# Side-Chain Replacements in a Nanobody Against an IPT/TIG Domain Protein

The target is an IPT/TIG domain-containing protein from Betaproteobacteria.

Target sequence: MNFLKLRRVVWATLFVCGTAMAAPHASVPSVATVGRPVAVTGGGFNPGALISVRVTGPGDTVSMAAVVVAADGSLTHTLVVAQDGAHRVQLLLADGSAATPELLFQATR

Starting nanobody, numbered sequentially along the chain: QVKLEESGGGLVQAGRSLRLSCAASEHLSSILIMGWFRQAPGKERESVAVIEIGNGDTSYADSVKGRFTISRDNAKKTLYLQMNSLKPEDTAVYYCAALPDPYKPPFSWGQGTQVTVSS

Co-folded model of the target and the binder:
Amino acid sequence: MNFLKLRRVVWATLFVCGTAMAAPHASVPSVATVGRPVAVTGGGFNPGALISVRVTGPGDTVSMAAVVVAADGSLTHTLVVAQDGAHRVQLLLADGSAATPELLFQATR
Amino acid sequence: QVKLEESGGGLVQAGRSLRLSCAASEHLSSILIMGWFRQAPGKERESVAVIEIGNGDTSYADSVKGRFTISRDNAKKTLYLQMNSLKPEDTAVYYCAALPDPYKPPFSWGQGTQVTVSS
């Protein structure tokens, strides 16, 4: 006769997904029009931080811009691309580390 | 590796002005982004003003908008920070910084110049 022994052995640790814990975040529209403004927006940054905006496009094109984070920890940056195709946007801290995950968008005519 | 040397710091009374200069070892046209940063005692370094050298676009910290102006003189290889209406809160070591290459992400930094604003 098998005895089933129910024992609670370990303190349950509730794992909470931490993306809402004031982590820096950014977004860009997934599709954009060549020659038209594209807004990069974000929040959760340290106020007064420098964010470099590196855009890599078709043909290994690279552009670099800079924005100072607002007092509320937000940023807005407008970019205009010249070529249709895939673009990657990397936001960088002054030490060269990534501030957010890479953003992707497709530019069309 | 661009070398940067700040000058123009000092002790000034609140409401007065200073102009900081940053001499670069290279022509500014070989640099993508330059800026001024500051670090007050017990605080993290913060950006004050930045300029994209190629197009002249600028960005400022909210705390200095309307009071500070970043500019450059390409012929003199010099970056400037005009600081007007200085406040005691502006007391810090001010650093010049430059980013010459989009894939060498650490900024190159100067040694800093002290600005002290007395009330």

All structures and binding outcomes here are computer predictions, not measurements.

## Contacts from the three binding loops

The first mutant carries F107T. In the parent, meaning the best design so far, the nanobody's CDR3 residue Phe107 lies against target Leu50 and Ala94 and forms a main-chain hydrogen bond with the latter. The prediction is that F107T greatly reduces binding. The mutant cannot be placed on the target with confidence. Threonine is probably too small and polar to cover the surface beneath the ring.

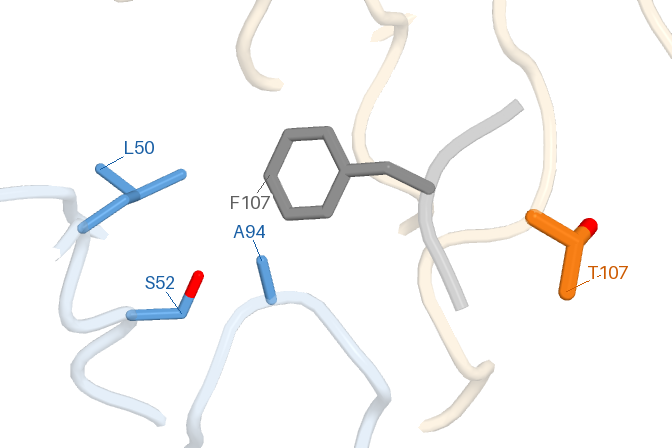
F107T near target Leu50, Ser52 and Ala94, with the old side chain in gray, the new one in orange and target residues in blue. Throughout, dashed lines are the polar contacts of just the one model drawn; some don't hold up in repeat predictions, and the text doesn't count them.

P102L replaces a CDR3 proline that touches target Val62 and Met64 and hydrogen-bonds through its backbone to target Arg54. Against the parent, P102L is predicted to make a far poorer binder. No reliable complex emerges. Leucine is also nonpolar, so the missing feature may be proline's compact ring, which restrains the backbone.

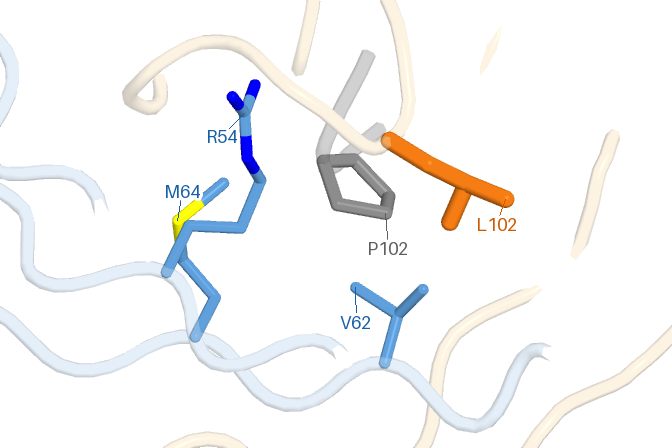
P102L beside target Arg54, Val62 and Met64.

V50L lengthens the nanobody's Val50, a CDR2 residue that rests on target Leu50, Ala66 and Val68. Carrying V50L, the nanobody is predicted to be severely impaired in binding relative to the parent. Its position on the target becomes uncertain, perhaps because this hydrophobic patch has no room for another carbon.

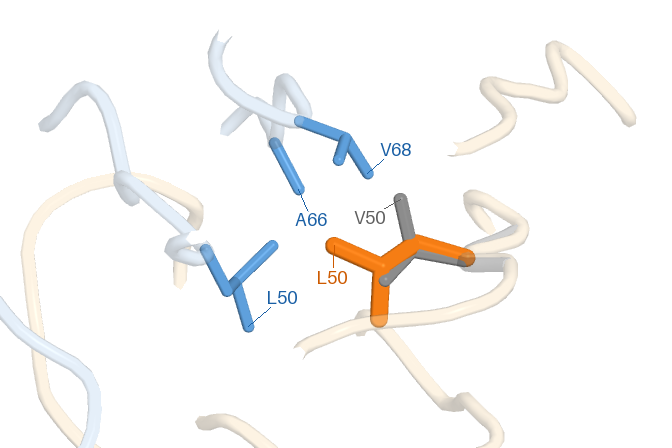
V50L among target Leu50, Ala66 and Val68.

Y103D removes a CDR3 tyrosine that lies against target Arg54 and Val62. With Y103D in place, predicted binding is far weaker than for the parent. The model finds no trustworthy arrangement. Although aspartate could in principle pair with arginine, it probably cannot replace the broad surface that an aromatic ring offers these residues.

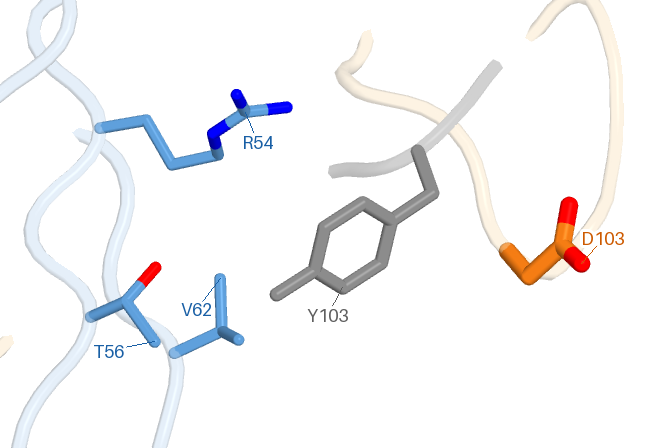
Y103D near target Arg54, Thr56 and Val62.

S59P alters CDR2, where Ser59 touches target Val68 and hydrogen-bonds to its backbone. The calculation indicates that S59P sharply reduces binding. The mutant has no dependable binding geometry. Proline lacks serine's hydroxyl, and losing this small hydrogen-bonding group is a plausible cause.

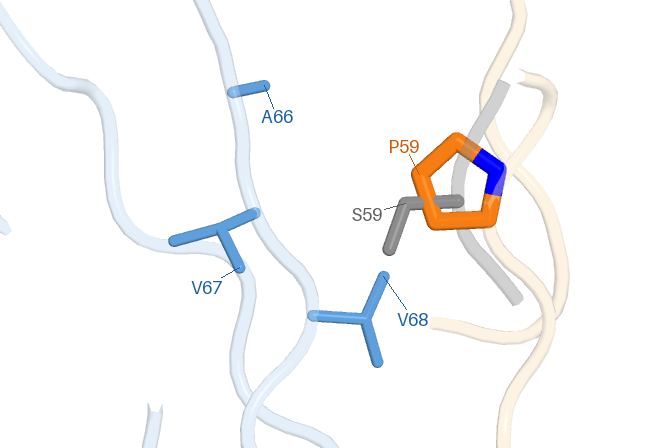
S59P alongside target Ala66, Val67 and Val68.

I33W enlarges the CDR1 residue Ile33, which contacts target Met64 and Ala66. Compared with the parent, I33W is expected to give a much poorer binder. The model cannot settle on a complex. The bulky indole presumably fits badly in a space that suits isoleucine.

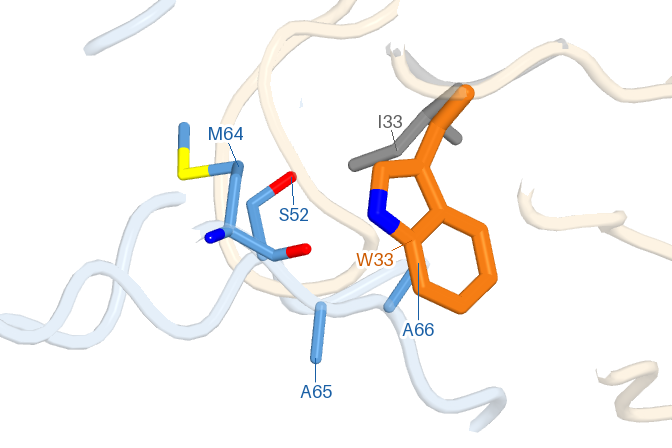
I33W near target Ser52, Met64, Ala65 and Ala66.

## The CDR3 loop and the CDR2 face

P100A replaces a CDR3 proline that has no consistent contact with the target. Carrying P100A, the nanobody is predicted to bind better than the parent. Ala100 makes no consistent contact either, but framework Ser47 now reaches target Val68. Direct contacts at position 100 cannot explain the gain, which may come from letting the loop settle differently. This mutant becomes the parent.

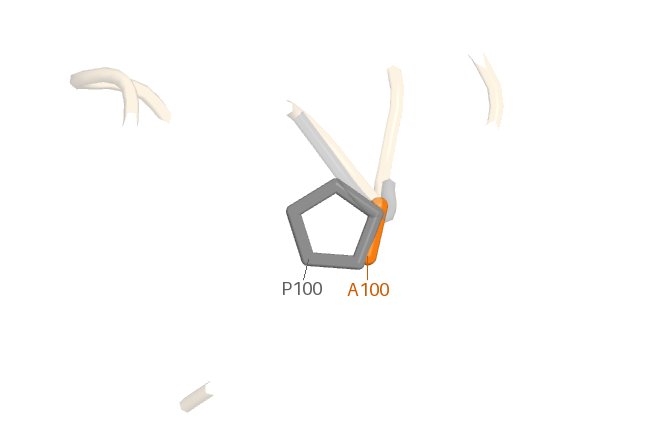
P100A, with no target residue close enough to be drawn.

V50I adds one carbon to the nanobody's Val50, which still rests on target Leu50, Ala66 and Val68. With V50I in place, computed binding is much weaker than for the parent. Ile50 retains only target Leu50. Elsewhere, the nanobody's Leu32, Ser59 and Asp62 lose target Met64, Val67 and Ala70, respectively. Such scattered losses suggest that the extra bulk wedges the surfaces apart.

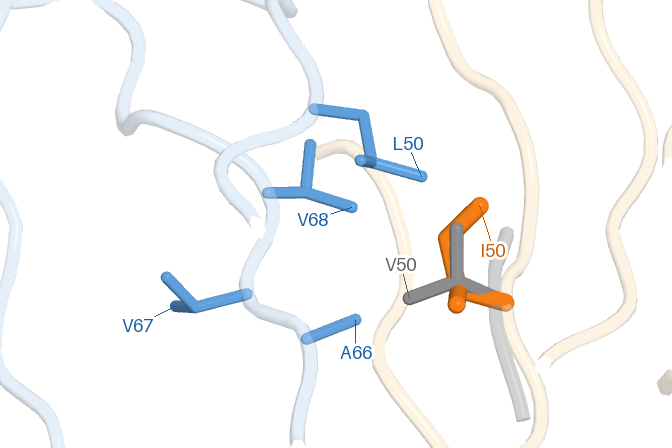
V50I among target Leu50, Ala66, Val67 and Val68.

P102E puts an acidic residue in place of the proline that meets target Arg54, Val62 and Met64. The predicted effect is a large reduction in binding. Glu102 holds no lasting contact, even with the oppositely charged Arg54, and the nanobody's Asp62 loses target Ala70. As with leucine, the loop may lose a shape that depends on proline.

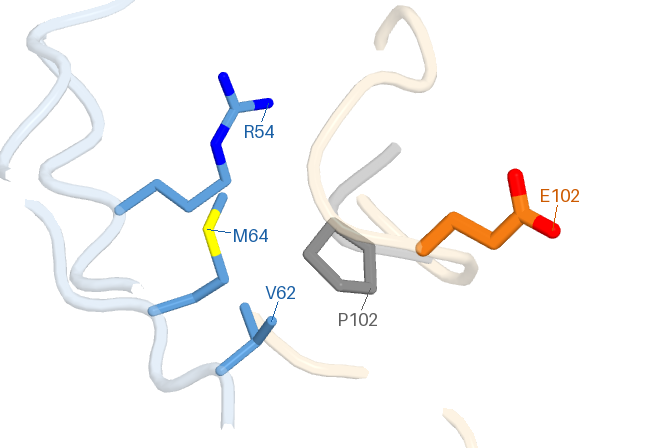
P102E with target Arg54, Val62 and Met64.

E52F changes the nanobody's Glu52, a CDR2 residue that touches target Ala65 in the parent. Against that parent, E52F is predicted to leave a far poorer binder. No well-defined complex is found. A rigid phenyl ring may be too large for the space beside this target strand.

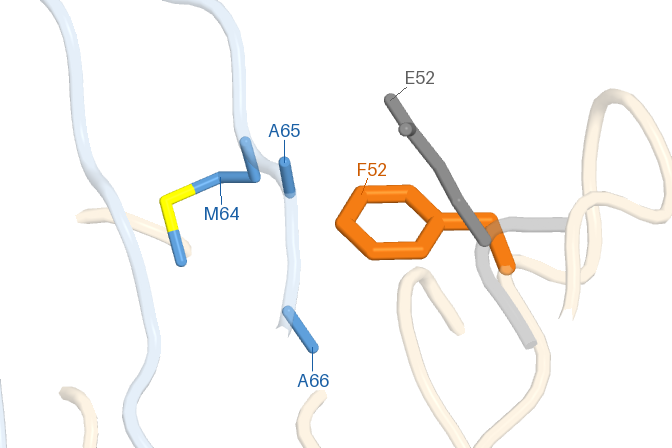
E52F next to target Met64, Ala65 and Ala66.

F107T is now tested in the parent containing Ala100, where Phe107 still contacts target Leu50 and Ala94. Carrying F107T, the nanobody is again predicted to be badly impaired in binding. Thr107 has no steady partner. The nanobody's Pro105 shifts from target Gly96 to Asp95, while its Pro106 loses Asp95. The phenyl ring appears to anchor this whole stretch of CDR3.

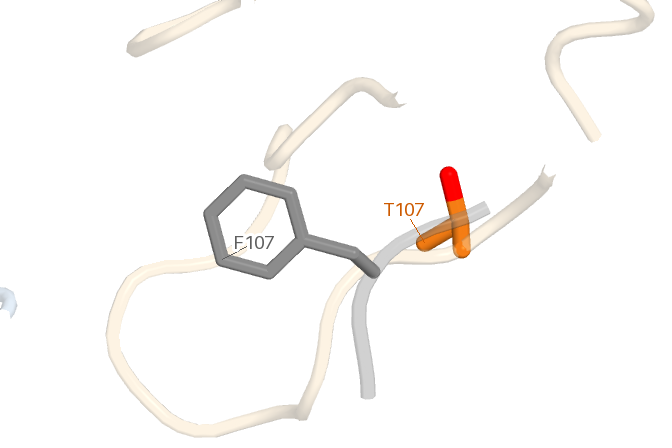
F107T, with no target residue near enough to be shown.

P102T offers a small polar residue in place of the proline contacting target Arg54, Val62 and Met64. With P102T in place, modelled binding is far weaker than for the parent. Thr102 fails to engage the target, and the nanobody's Asp62, Tyr103 and Pro106 lose target Ala70, Val62 and Asp95, respectively. Nonpolar, charged and polar substitutes all fare badly, which points to proline's geometry.

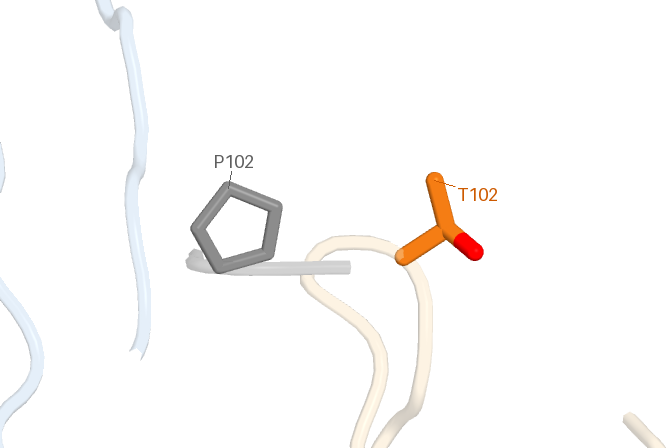
P102T, with no target residue within drawing range.

## Along the target strand from Met64 to Val68

S59I replaces the nanobody serine that now touches target Val67 and hydrogen-bonds to the backbone of Val68. The prediction is that S59I strongly reduces binding. Ile59 contacts target Ala66 and Val68, but the hydrogen bond is gone. The nanobody's Leu32, Ser47 and Val50 also lose packing against target Met64, Leu50 and Ala66, respectively. Together with the proline result, this suggests that nonpolar contact cannot stand in for the hydroxyl.

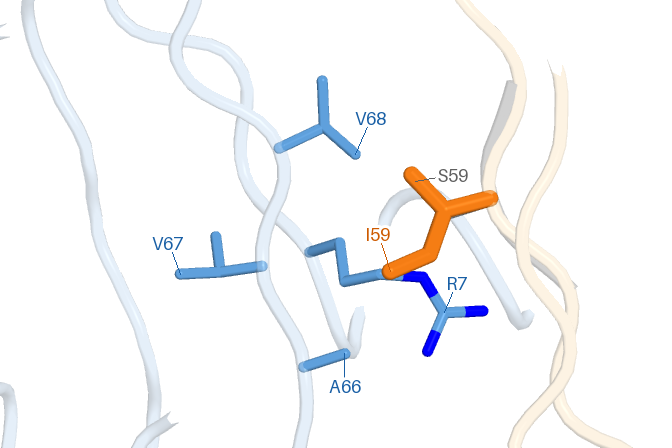
S59I near target Arg7, Ala66, Val67 and Val68.

I33T shrinks the CDR1 isoleucine that lies against target Met64 and Ala66. Relative to the parent, I33T is expected to yield a much poorer binder. Its placement on the target is unreliable. Threonine keeps the branching but supplies less nonpolar surface. Since tryptophan also fares badly, the site seems to need a hydrophobic side chain of intermediate size.

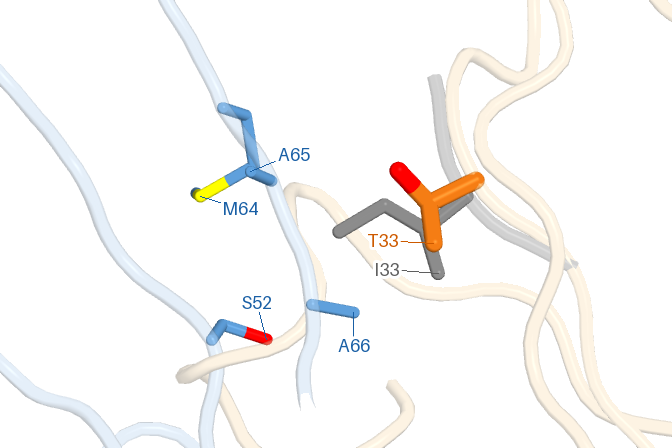
I33T near target Ser52, Met64, Ala65 and Ala66.

V50M substitutes a flexible chain for the nanobody valine that contacts target Leu50, Ala66 and Val68. Carrying V50M, the nanobody is predicted to bind far less well than the parent. No convincing complex results. Leucine, isoleucine and methionine differ in shape but all exceed valine in size, so limited space is the simplest explanation.

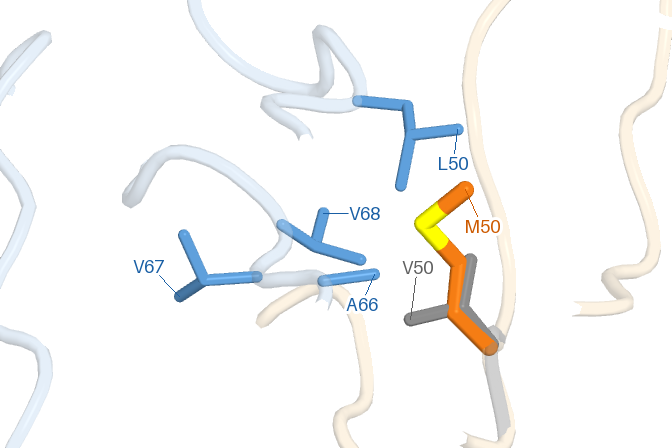
V50M among target Leu50, Ala66, Val67 and Val68.

## Near target Ala94, Asp95, Met64 and Ala65

F107P replaces the CDR3 phenylalanine that covers target Leu50 and Ala94 and shares a backbone hydrogen bond with Ala94. With F107P in place, predicted binding is far weaker than for the parent. The mutant's binding geometry is unresolved. Like threonine, proline probably leaves the hydrophobic patch uncovered, and it also has no backbone NH to donate.

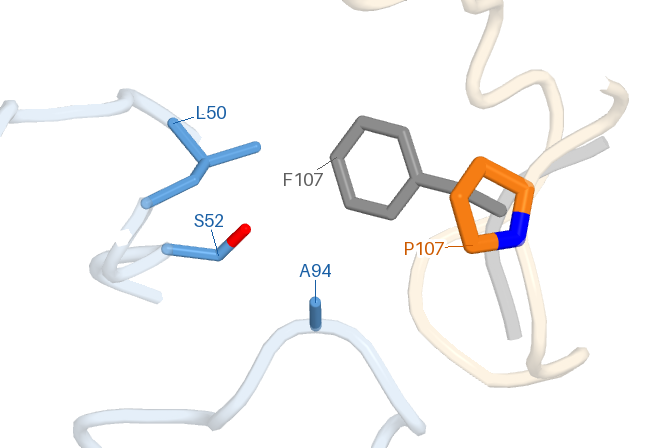
F107P near target Leu50, Ser52 and Ala94.

E52V puts a short, branched residue in place of the nanobody glutamate touching target Ala65. The calculation indicates that E52V enhances binding. Val52 keeps the Ala65 contact, although the nanobody's Leu32 loses target Met64. No added contact accounts for the gain. Valine may suit this nonpolar surface by removing a charge without bringing phenylalanine's bulk. The mutant becomes the parent, carrying P100A and E52V.

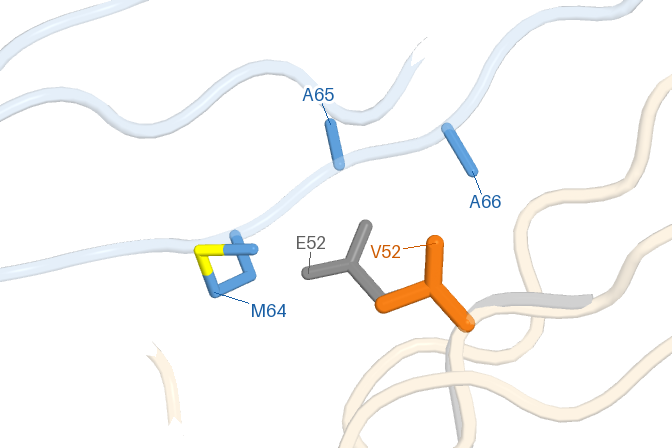
E52V next to target Met64, Ala65 and Ala66.

P106K replaces a CDR3 proline that rests against target Asp95. Against the parent, P106K is predicted to make a better binder. Lys106 still touches Asp95. The nanobody's Leu32 regains target Met64 and its Pro105 reaches target Leu92, while Tyr103 loses target Arg54. A positive charge near aspartate may help, although no salt bridge is evident, and a rearranged loop could also be responsible. P106K is carried forward into the parent.

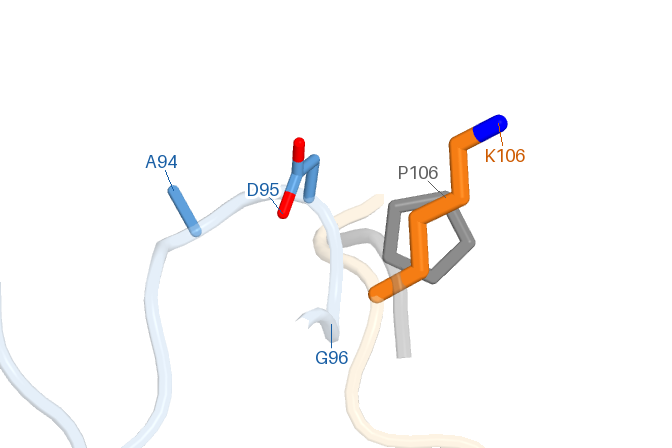
P106K beside target Ala94, Asp95 and Gly96.

L99Q makes a polar replacement at Leu99, a CDR3 residue contacting target Met64. Carrying L99Q, the nanobody is predicted to be essentially unchanged in binding. Gln99 only grazes Met64, and the nanobody's Pro102 loses its contact with that methionine. These contacts appear to contribute little on their own. The parent keeps Leu99.

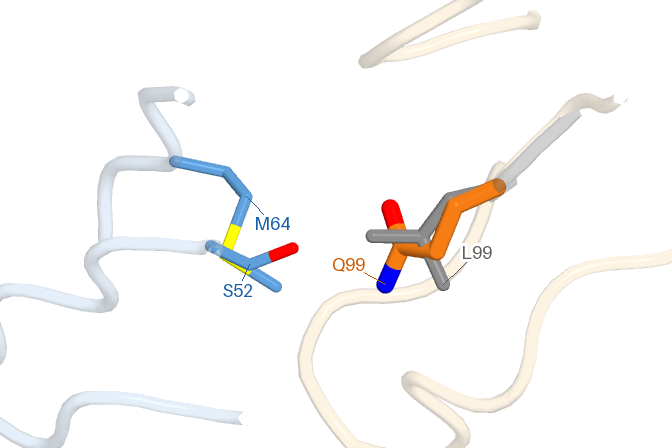
L99Q near target Ser52 and Met64.

## What the target asks of a binder

The best design combines E52V, P100A and P106K. Its modelled interface is confident, and its predicted binding is far better than that of the starting nanobody.

Final sequence: QVKLEESGGGLVQAGRSLRLSCAASEHLSSILIMGWFRQAPGKERESVAVIVIGNGDTSYADSVKGRFTISRDNAKKTLYLQMNSLKPEDTAVYYCAALADPYKPKFSWGQGTQVTVSS

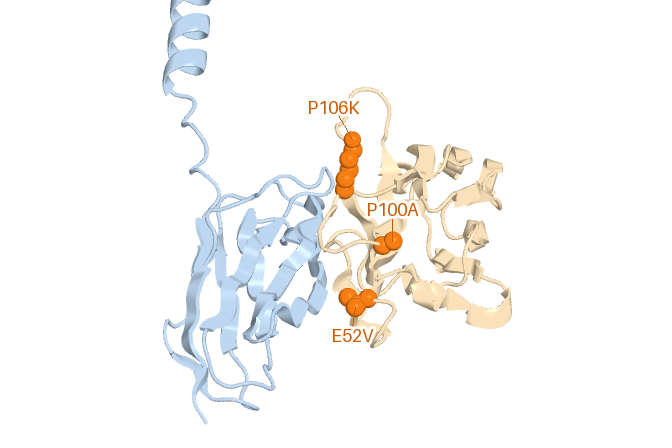
The final complex, with the target in pale blue, the nanobody in pale orange and the side chains changed by E52V, P100A and P106K as orange spheres.

The predictions favor closely fitted nonpolar side chains over the target's strands. On the nanobody, that means a mid-sized isoleucine at position 33 against target Met64 and Ala66, and nothing larger than valine at position 50 against target Leu50 and Ala66. Position 52 prefers a compact valine beside target Ala65. In CDR3, the aromatic rings of Tyr103 and Phe107 are favored over target Val62 and the Leu50–Ala94 patch, respectively.

Hydrogen bonds involving backbone atoms appear to hold these surfaces in register. The nanobody's Ser59 bonds to target Val68, Pro102 to Arg54, and Phe107 to Ala94. Its framework residues Ser47 and Asp62, whose importance is untested, add bonds to target Gly48 and Leu50, and to Ala71, respectively.

The predictions argue against extra bulk at nanobody positions 33 and 50, a phenyl ring at 52, a small polar residue at 33, and loss of Ser59, Pro102 or either CDR3 aromatic ring. They leave more freedom elsewhere in CDR3, where position 99 tolerates glutamine, position 100 favors alanine over proline, and position 106 favors lysine beside target Asp95.